User: The target is the viral A-type inclusion protein from Cytophagales.
Target sequence: MRNAQAIAFSLLLLAGCQSGGNNAEKLEMEVMKVHDEVMPRMDELMDLKSQISTRISRLDSLAAASPSASSLDSLKQDGIATNQALAEADSLMMTWMNQYNPDTLKVLDEAGAVSYLSREKEKIGRVKEKFSSSIERAKKYLQSNP
Starting antibody Fv: VH: EVQLVESGGGLVKPGGSLKLSCTASGFSFSSYHMSWVRQTPEKRLEWVAFIYKSGSTTYYPDTVKGRFTISRDNAENTLYLQMSSLKSEDTAIYYCARQHFYAFDYWGLGTTLTVSS VL: DIQMTQSPSSLSASLGGRVTITCKASQDIYRFLAWYQHKPGKGPRLLIHYASYLRPGIPSRFSGSGSGRDYSFSISNLEPEDVATYYCLQMYSGASFGAGTKLELK

The predicted pose of the binder on its target:
């Protein structure tokens, strides 16, 4: 398990020691807090992808040896869809990081900055939901398909 | 349009001091953490200083701790590296680097420091 | 501190070919790894971040992969402009670079 000190150059440092700030600064801290809560789960996500890929390969081998086993295709398709959900979660986080632009905050007044950061909070919240749902789906798949 | 321009390099004797500057343009300087990274004559890249976007927090590797001081002036869009007690091992090209999440996404062209008798 | 062992130190390849460079970290770095291209007289250029994600505007013939301690970087369809030195960087704890790989065309 990673801890916060291991990411020494991250955008989130010492959130508990933050002095008072305006509404936009507080909202940016909330956005980054969600990002920092989700990022450590990336390792779990990638590990689950690897495990599901192994199961799919095993199902391919079993199907080649016994072509009449129709239930193997259903398990394979569910595994493929599960891995696609995990890959989408990964891509959503990286796309969000690439698109998040601190320069936007500096050209906006406070009301505009709050509006922008509210949208970014919604976006990172959706990334968090996709991480949670795809990881849970993967765990259920692996538990059901030993 | 992101530009980082280093200046202040030169020839210094061992034990001497020198201050490097980096002027930023084309982006919101105060919104980014910044670092100095140097390239040695052996072509190795070494991180040497980090400063928080607000200027409140700095980090250094042990090789330069106590000898180098990174600072910034957000009103002037300028990053600084004050170096003292210079050694021949400090001879390098010094780059100013902008941090975005977990990478240095923009670098200057560098300024050369030579420490020699 | 985290040491990055980069291999090979130099390599020579044909135009249109493919090369692979590796970096091994002294501990898990959880994909917090970037790849840089460096040409004399210029600052380093970020190609790939978070192990496998191309920076916008970088050609798709550059690719990266890896996890844990073991990371790889590849260039396919080598072009003359790819002559450079390449470095990996970890930013999981502090910042540490690999020793670099000098790429030359035959």
């Amino acid at each position: 398990m990673r801890n916060a000190q291991a990411i020494a150059f991250s955008l989130l440092l010492l959130a508990g020691c933050q002095s008072g700030g305006n509404n936009a600064e507080k909202l940016e801290m909330e956005v980054m807090k969600v990002h920092d809560e989700v990022m450590p789960r990336m390792d779990e996500l990638m590990d689950l992808k690897s495990q599901i890929s192994t199961r799919i390969s095993r199902l391919d081998s079993l199907a080649a040896a016994s072509p009449s086993a129709s239930s193997l295709d259903s398990l394979k398709q569910d595994g493929i869809a599960t891995n696609q959900a995990l890959a989408e979660a990964d891509s959503l986080m990286m796309t969000w990081m690439n698109q998040y632009n601190p320069d936007t905050l500096k050209v906006l007044d406070e009301a505009g900055a709050v509006s922008y950061l509210s949208r970014e909070k919604e976006k990172i919240g959706r990334v968090k939901e996709k991480f949670s749902s795809s990881i849970e789906r993967a765990k259920k798949y692996l538990q059901s398909n030993p | 349009e992101v530009q980082l321009v280093e200046s202040g390099g030169g020839l210094v004797k061992p034990g001497g001091s020198l201050k490097l500057s980096c002027t930023a343009s084309g982006f919101s300087f105060s919104s980014y953490h910044m670092s100095w990274v140097r390239q040695t004559p052996e072509k190795r890249l070494e991180w040497v200083a980090f400063i928080y976007k607000s200027g409140s927090t700095t980090y250094y590797p042990d090789t330069v701790k106590g000898r180098f001081t990174i600072s910034r002036d957000n009103a002037e869009n300028t990053l600084y590296l004050q170096m003292s007690s210079l050694k021949s091992e400090d001879t390098a090209i010094y780059y100013c680097a902008r941090q975005h999440f977990y990478a240095f996404d923009y670098w200057g062209l560098g300024t050369t420091l030579t420490v020699s008798s | 501190d985290i040491q990055m062992t980069q291999s090979p130190s130099s390599l020579s390849a044909s135009l249109g070919g493919r090369v692979t460079i590796t970096c091994k970290a002294s501990q898990d770095i959880y994909r917090f790894l970037a790849w840089y291209q460096h040409k004399p007289g210029k600052g380093p250029r970020l190609l790939i971040h978070y192990a496998s994600y191309l920076r916008p505007g970088i050609p798709s013939r550059f690719s990266g992969s890896g996890s844990g301690r073991d990371y790889s970087f590849s260039i396919s369809n080598l072009e003359p402009e790819d002559v450079a030195t390449y470095y990996c960087l970890q930013m999981y704890s502090g910042a540490s670079f690999g020793a670099g790989t000098k790429l030359e065309l035959k």

Advisor: The structures and binding effects described here may be plausible, but all are computed and none is measured.

User: Numbering each chain sequentially, what does light-chain S93->T do?

Advisor: It is predicted to be neutral, so the baseline stands. S93, in CDR-L3, has no stable target contact, and threonine only grazes target A6. Heavy-chain Y52 picks up target L12, with no evident benefit.

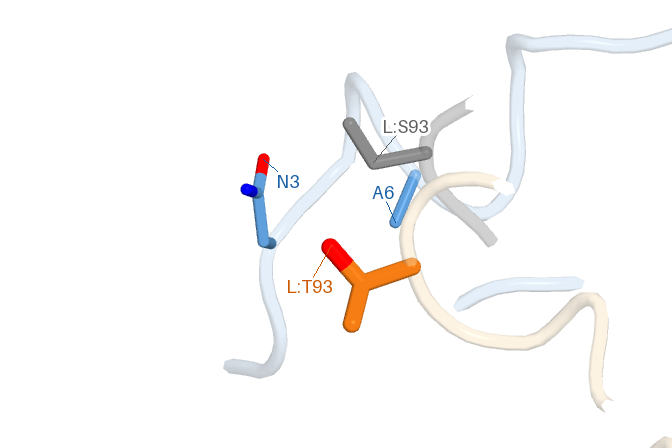
Light-chain S93->T near target N3 and A6, with the old side chain gray, the new one orange and target residues blue. In every panel, a dashed line is a polar contact in that particular model; the discussion ignores those that don't recur across predictions.

User: What about light-chain H49->I?

Advisor: Predicted affinity rises, and this becomes the baseline. The framework histidine hydrogen-bonds to target N98, whereas isoleucine only brushes it. Losing a bond does not explain a gain; perhaps a nonpolar side chain fits better beside CDR-L2.

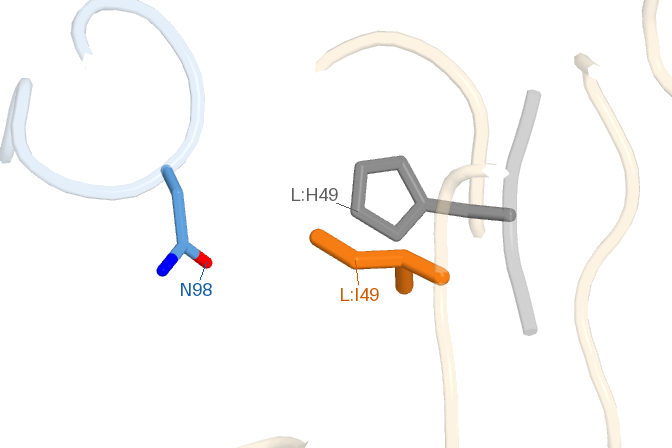
Light-chain H49->I beside target N98.

User: And heavy-chain H100->P?

Advisor: It is predicted to weaken binding severely and is dropped. H100, in CDR-H3, hydrogen-bonds to the backbone of target M97 and Y100. With proline, the antibody has no reliable modelled placement. Proline cannot donate those bonds, and its ring may also distort the loop carrying heavy-chain F101 and Y102.

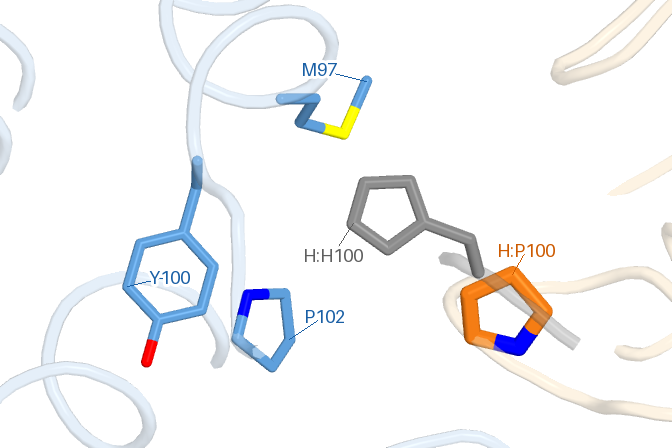
Heavy-chain H100->P with target M97, Y100 and P102.

User: How does light-chain Y53->R fare?

Advisor: It outperforms the baseline in silico and is carried forward. The CDR-L2 tyrosine rests on target M94. Arginine keeps that contact, adds M46 and forms a salt bridge with D90. Its long stem and charged tip seem suited to methionines bordered by an acid.

The pose also shifts. Light-chain R31 gains salt bridges with target D43 and D47 and a hydrogen bond to the D43 backbone. Heavy-chain Y32 loses its contacts with target D103, and heavy-chain H100 its bond to target Y100. The benefit may therefore reflect the whole rearrangement.

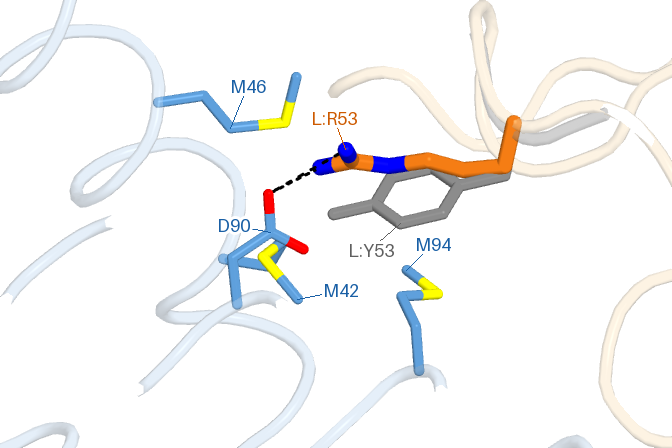
Light-chain Y53->R with target M42, M46, D90 and M94, the old binder laid onto the new pose.

User: What happens with heavy-chain Y52->A?

Advisor: Predicted affinity holds about level, and the baseline keeps tyrosine. This CDR-H2 ring lies against target A15, while alanine scarcely reaches G16. Removing so much side chain at so little cost suggests that this loop contact contributes little in the current pose.

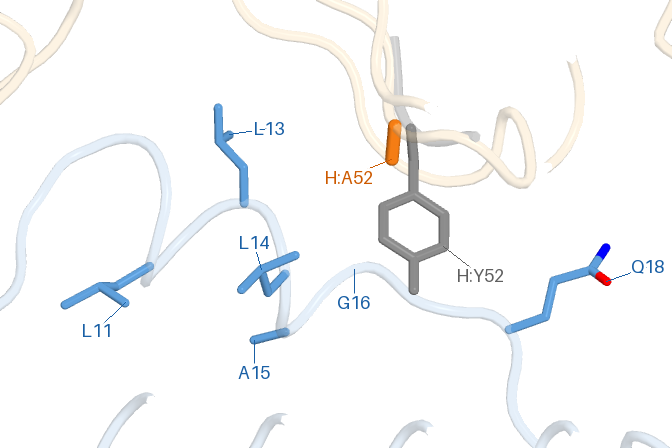
Heavy-chain Y52->A beside target L13, L14, A15 and G16.

User: And light-chain Y30->F?

Advisor: The mutation is predicted to be neutral and is not kept. Y30, in CDR-L1, touches target R2 and D43. Phenylalanine retains only D43, while light-chain F32 gains target I7. The hydroxyl appears dispensable.

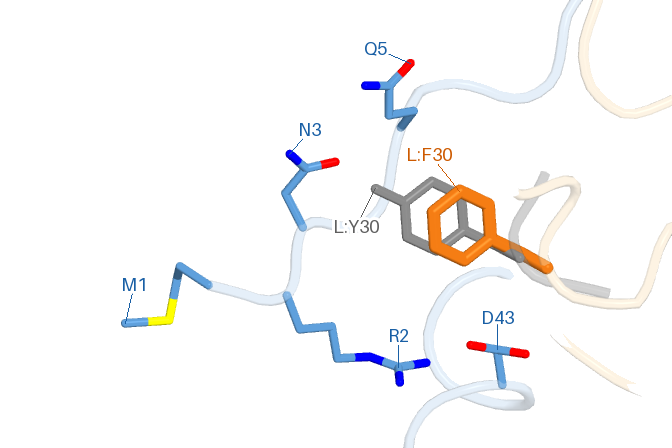
Light-chain Y30->F near target R2 and D43.

User: What does light-chain Y50->H do?

Advisor: It is predicted to be strongly deleterious, so Y50 stays. This CDR-L2 tyrosine sits against target M39, M42, M46 and M94 and hydrogen-bonds to the D43 backbone. Histidine keeps three of the methionines but loses M46 and the bond. The smaller, more polar ring probably lacks the reach and hydrophobic surface this patch needs. New contacts from heavy-chain Y59 to target F9, and heavy-chain Y102 to target S10 and L11, do not compensate.

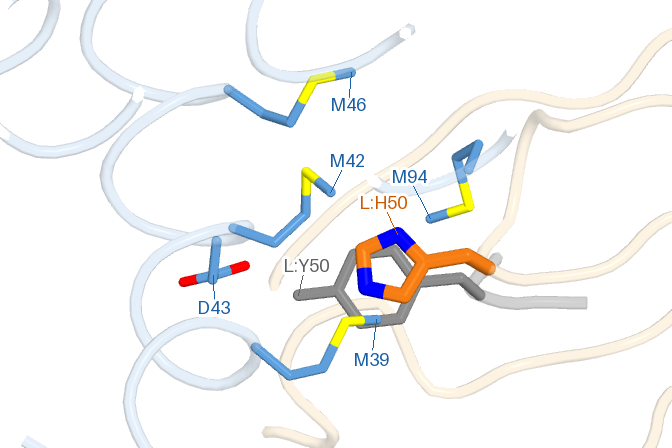
Light-chain Y50->H among target M39, M42, D43, M46 and M94.

User: How about light-chain F32->L?

Advisor: Predicted affinity falls sharply, and the mutation is discarded. F32, in CDR-L1, presses against target M39, and the leucine variant yields no trustworthy pose. Hydrophobicity alone seems insufficient: methionine often packs well against an aromatic face, and the ring may also support neighboring loops.

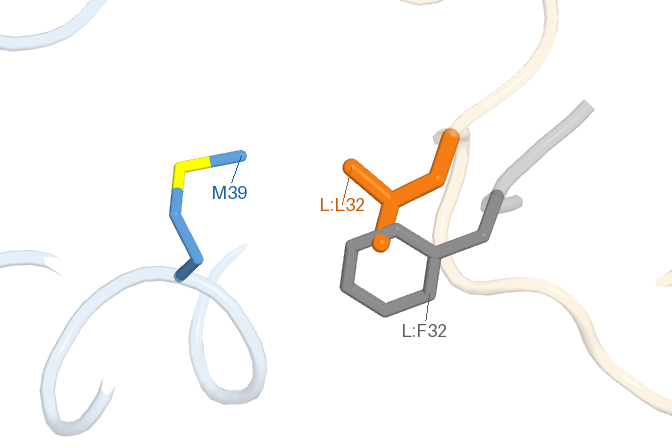
Light-chain F32->L beside target M39.

User: And light-chain A95->T?

Advisor: It underperforms in silico, leaving the baseline unchanged. A95, in CDR-L3, touches target F9, but threonine makes no lasting contact. The pose moves, and light-chain Y50 loses target M94. A larger, branched side chain may fit poorly here and disturb packing farther away.

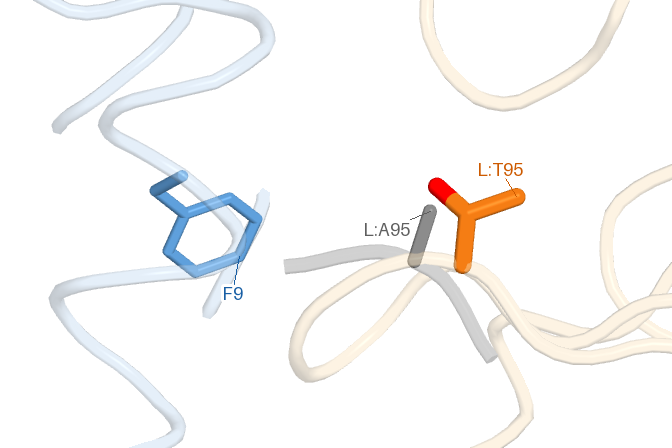
Light-chain A95->T near target F9.

User: What comes of heavy-chain S28->P?

Advisor: It is predicted to destabilize the complex and is set aside. S28, in CDR-H1, lies against target D103 and K106 and hydrogen-bonds to D103 through its own backbone. Proline preserves the packing but loses the bond, as expected for a residue without a backbone NH. That likely accounts for the decline, which a new contact between heavy-chain Y59 and target F9 does not offset.

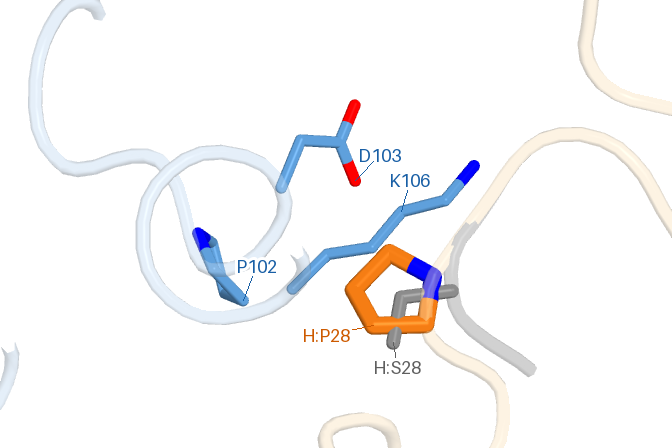
Heavy-chain S28->P with target P102, D103 and K106.

User: What about light-chain Y50->R?

Advisor: It is predicted to weaken binding greatly, so tyrosine again stays. The methionine packing and the bond to the target D43 backbone give way to a complex with no dependable pose. Together with the histidine trial, this suggests that the site needs a large, uncharged aromatic ring, despite the acids nearby.

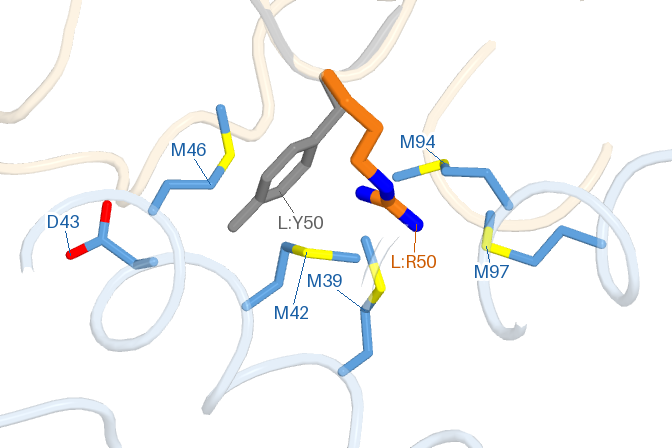
Light-chain Y50->R with target M39, M42, D43, M46, M94 and M97, the variant laid onto the earlier design's pose.

User: How does heavy-chain F50->V do?

Advisor: It is predicted to strengthen binding and becomes the baseline. The CDR-H2 phenylalanine contacts target F9, whereas valine meets L11 in a shifted pose. Heavy-chain Y52 now packs against target S10 and G16 and hydrogen-bonds to the S10 backbone. The smaller hydrophobic side chain plausibly makes room for the target's N-terminal segment to settle differently.

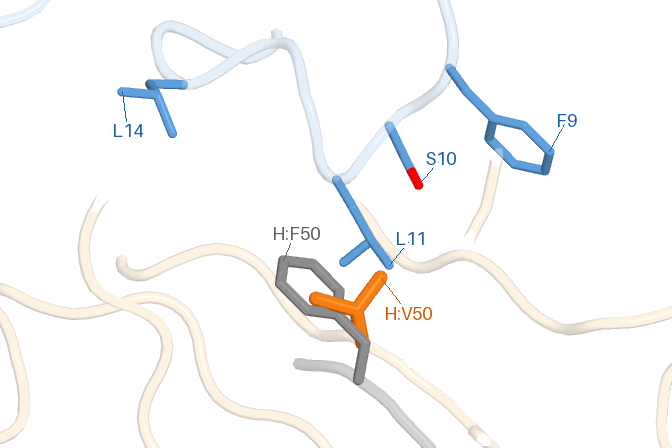
Heavy-chain F50->V with target F9, S10, L11 and L14.

User: And heavy-chain S31->M?

Advisor: Predicted affinity is essentially unchanged, so serine remains. S31, in CDR-H1, touches target P102, and methionine also reaches E28. A nonpolar side chain probably gains little from meeting a charged glutamate.

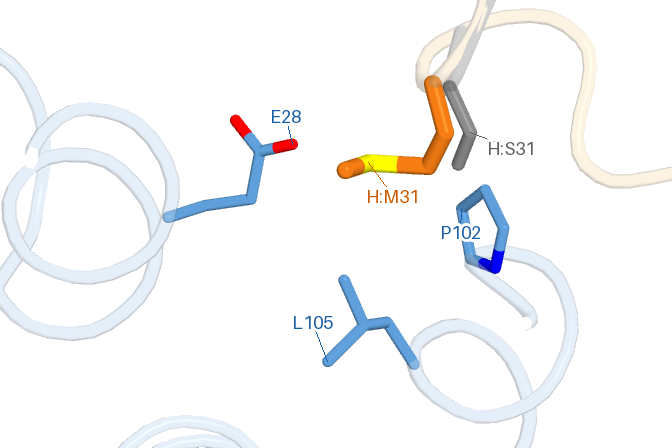
Heavy-chain S31->M with target E28, P102 and L105.

User: What does light-chain R31->Q do?

Advisor: It is predicted to destabilize the complex markedly and is not adopted. R31, in CDR-L1, forms salt bridges with target D43 and D47, bonds to the D43 backbone and lies against M46. With glutamine, no convincing pose emerges. Being shorter and neutral, it cannot form those salt bridges, so charge and reach both probably matter.

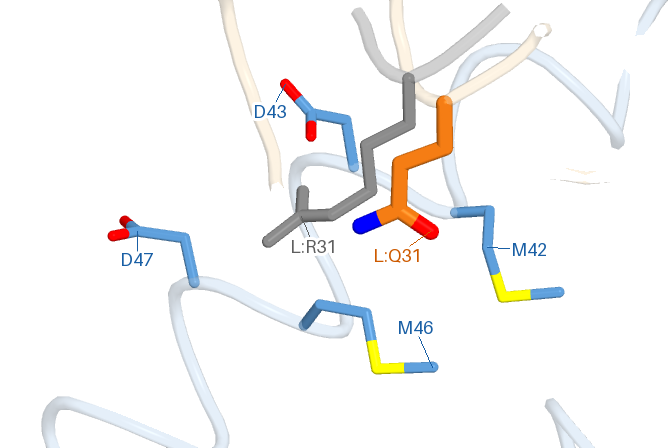
Light-chain R31->Q with target M42, D43, M46 and D47.

User: Which design is best overall, and what does this target want from a binder?

Advisor: The best carries light-chain H49->I and Y53->R with heavy-chain F50->V. It far outperforms the starting antibody in silico, and its interface is predicted with confidence.
Final sequences: VH: EVQLVESGGGLVKPGGSLKLSCTASGFSFSSYHMSWVRQTPEKRLEWVAVIYKSGSTTYYPDTVKGRFTISRDNAENTLYLQMSSLKSEDTAIYYCARQHFYAFDYWGLGTTLTVSS VL: DIQMTQSPSSLSASLGGRVTITCKASQDIYRFLAWYQHKPGKGPRLLIIYASRLRPGIPSRFSGSGSGRDYSFSISNLEPEDVATYYCLQMYSGASFGAGTKLELK

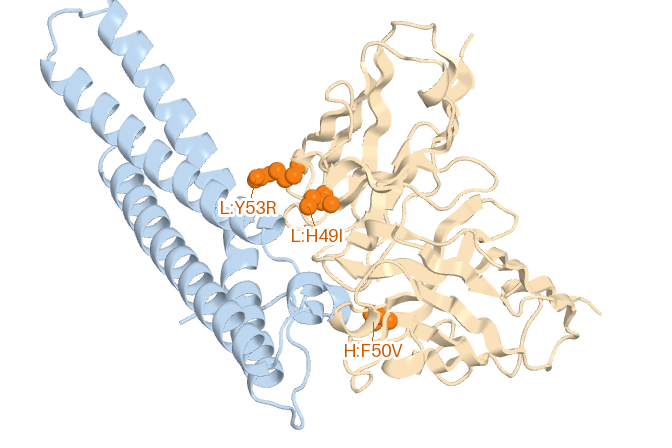
The whole final complex, with the target pale blue, the binder pale orange and the side chains that differ from the start as orange spheres.

The predictions favor aromatic rings on the target's methionine-rich helical surface and arginines at its acidic rim. Light-chain Y50 covers target M39, M42 and M46, and light-chain F32 meets M39. Light-chain R31 pairs with target D43 and D47, and light-chain R53 with D90. Heavy-chain F101 and Y102 contact target H35 and M97, and heavy-chain K53 pairs with E28, though no trial tests these three.

They also favor isoleucine at light-chain 49, a compact valine at heavy-chain 50 against target L11, alanine at light-chain 95, and a free backbone NH at heavy-chain 28 for target D103. Light-chain 30 and 93 and heavy-chain 31 and 52 tolerate the mutations tried, without gain.

They argue against proline at heavy-chain 28 or 100, histidine or arginine at light-chain 50, and giving up the ring of light-chain F32 or the charge of light-chain R31.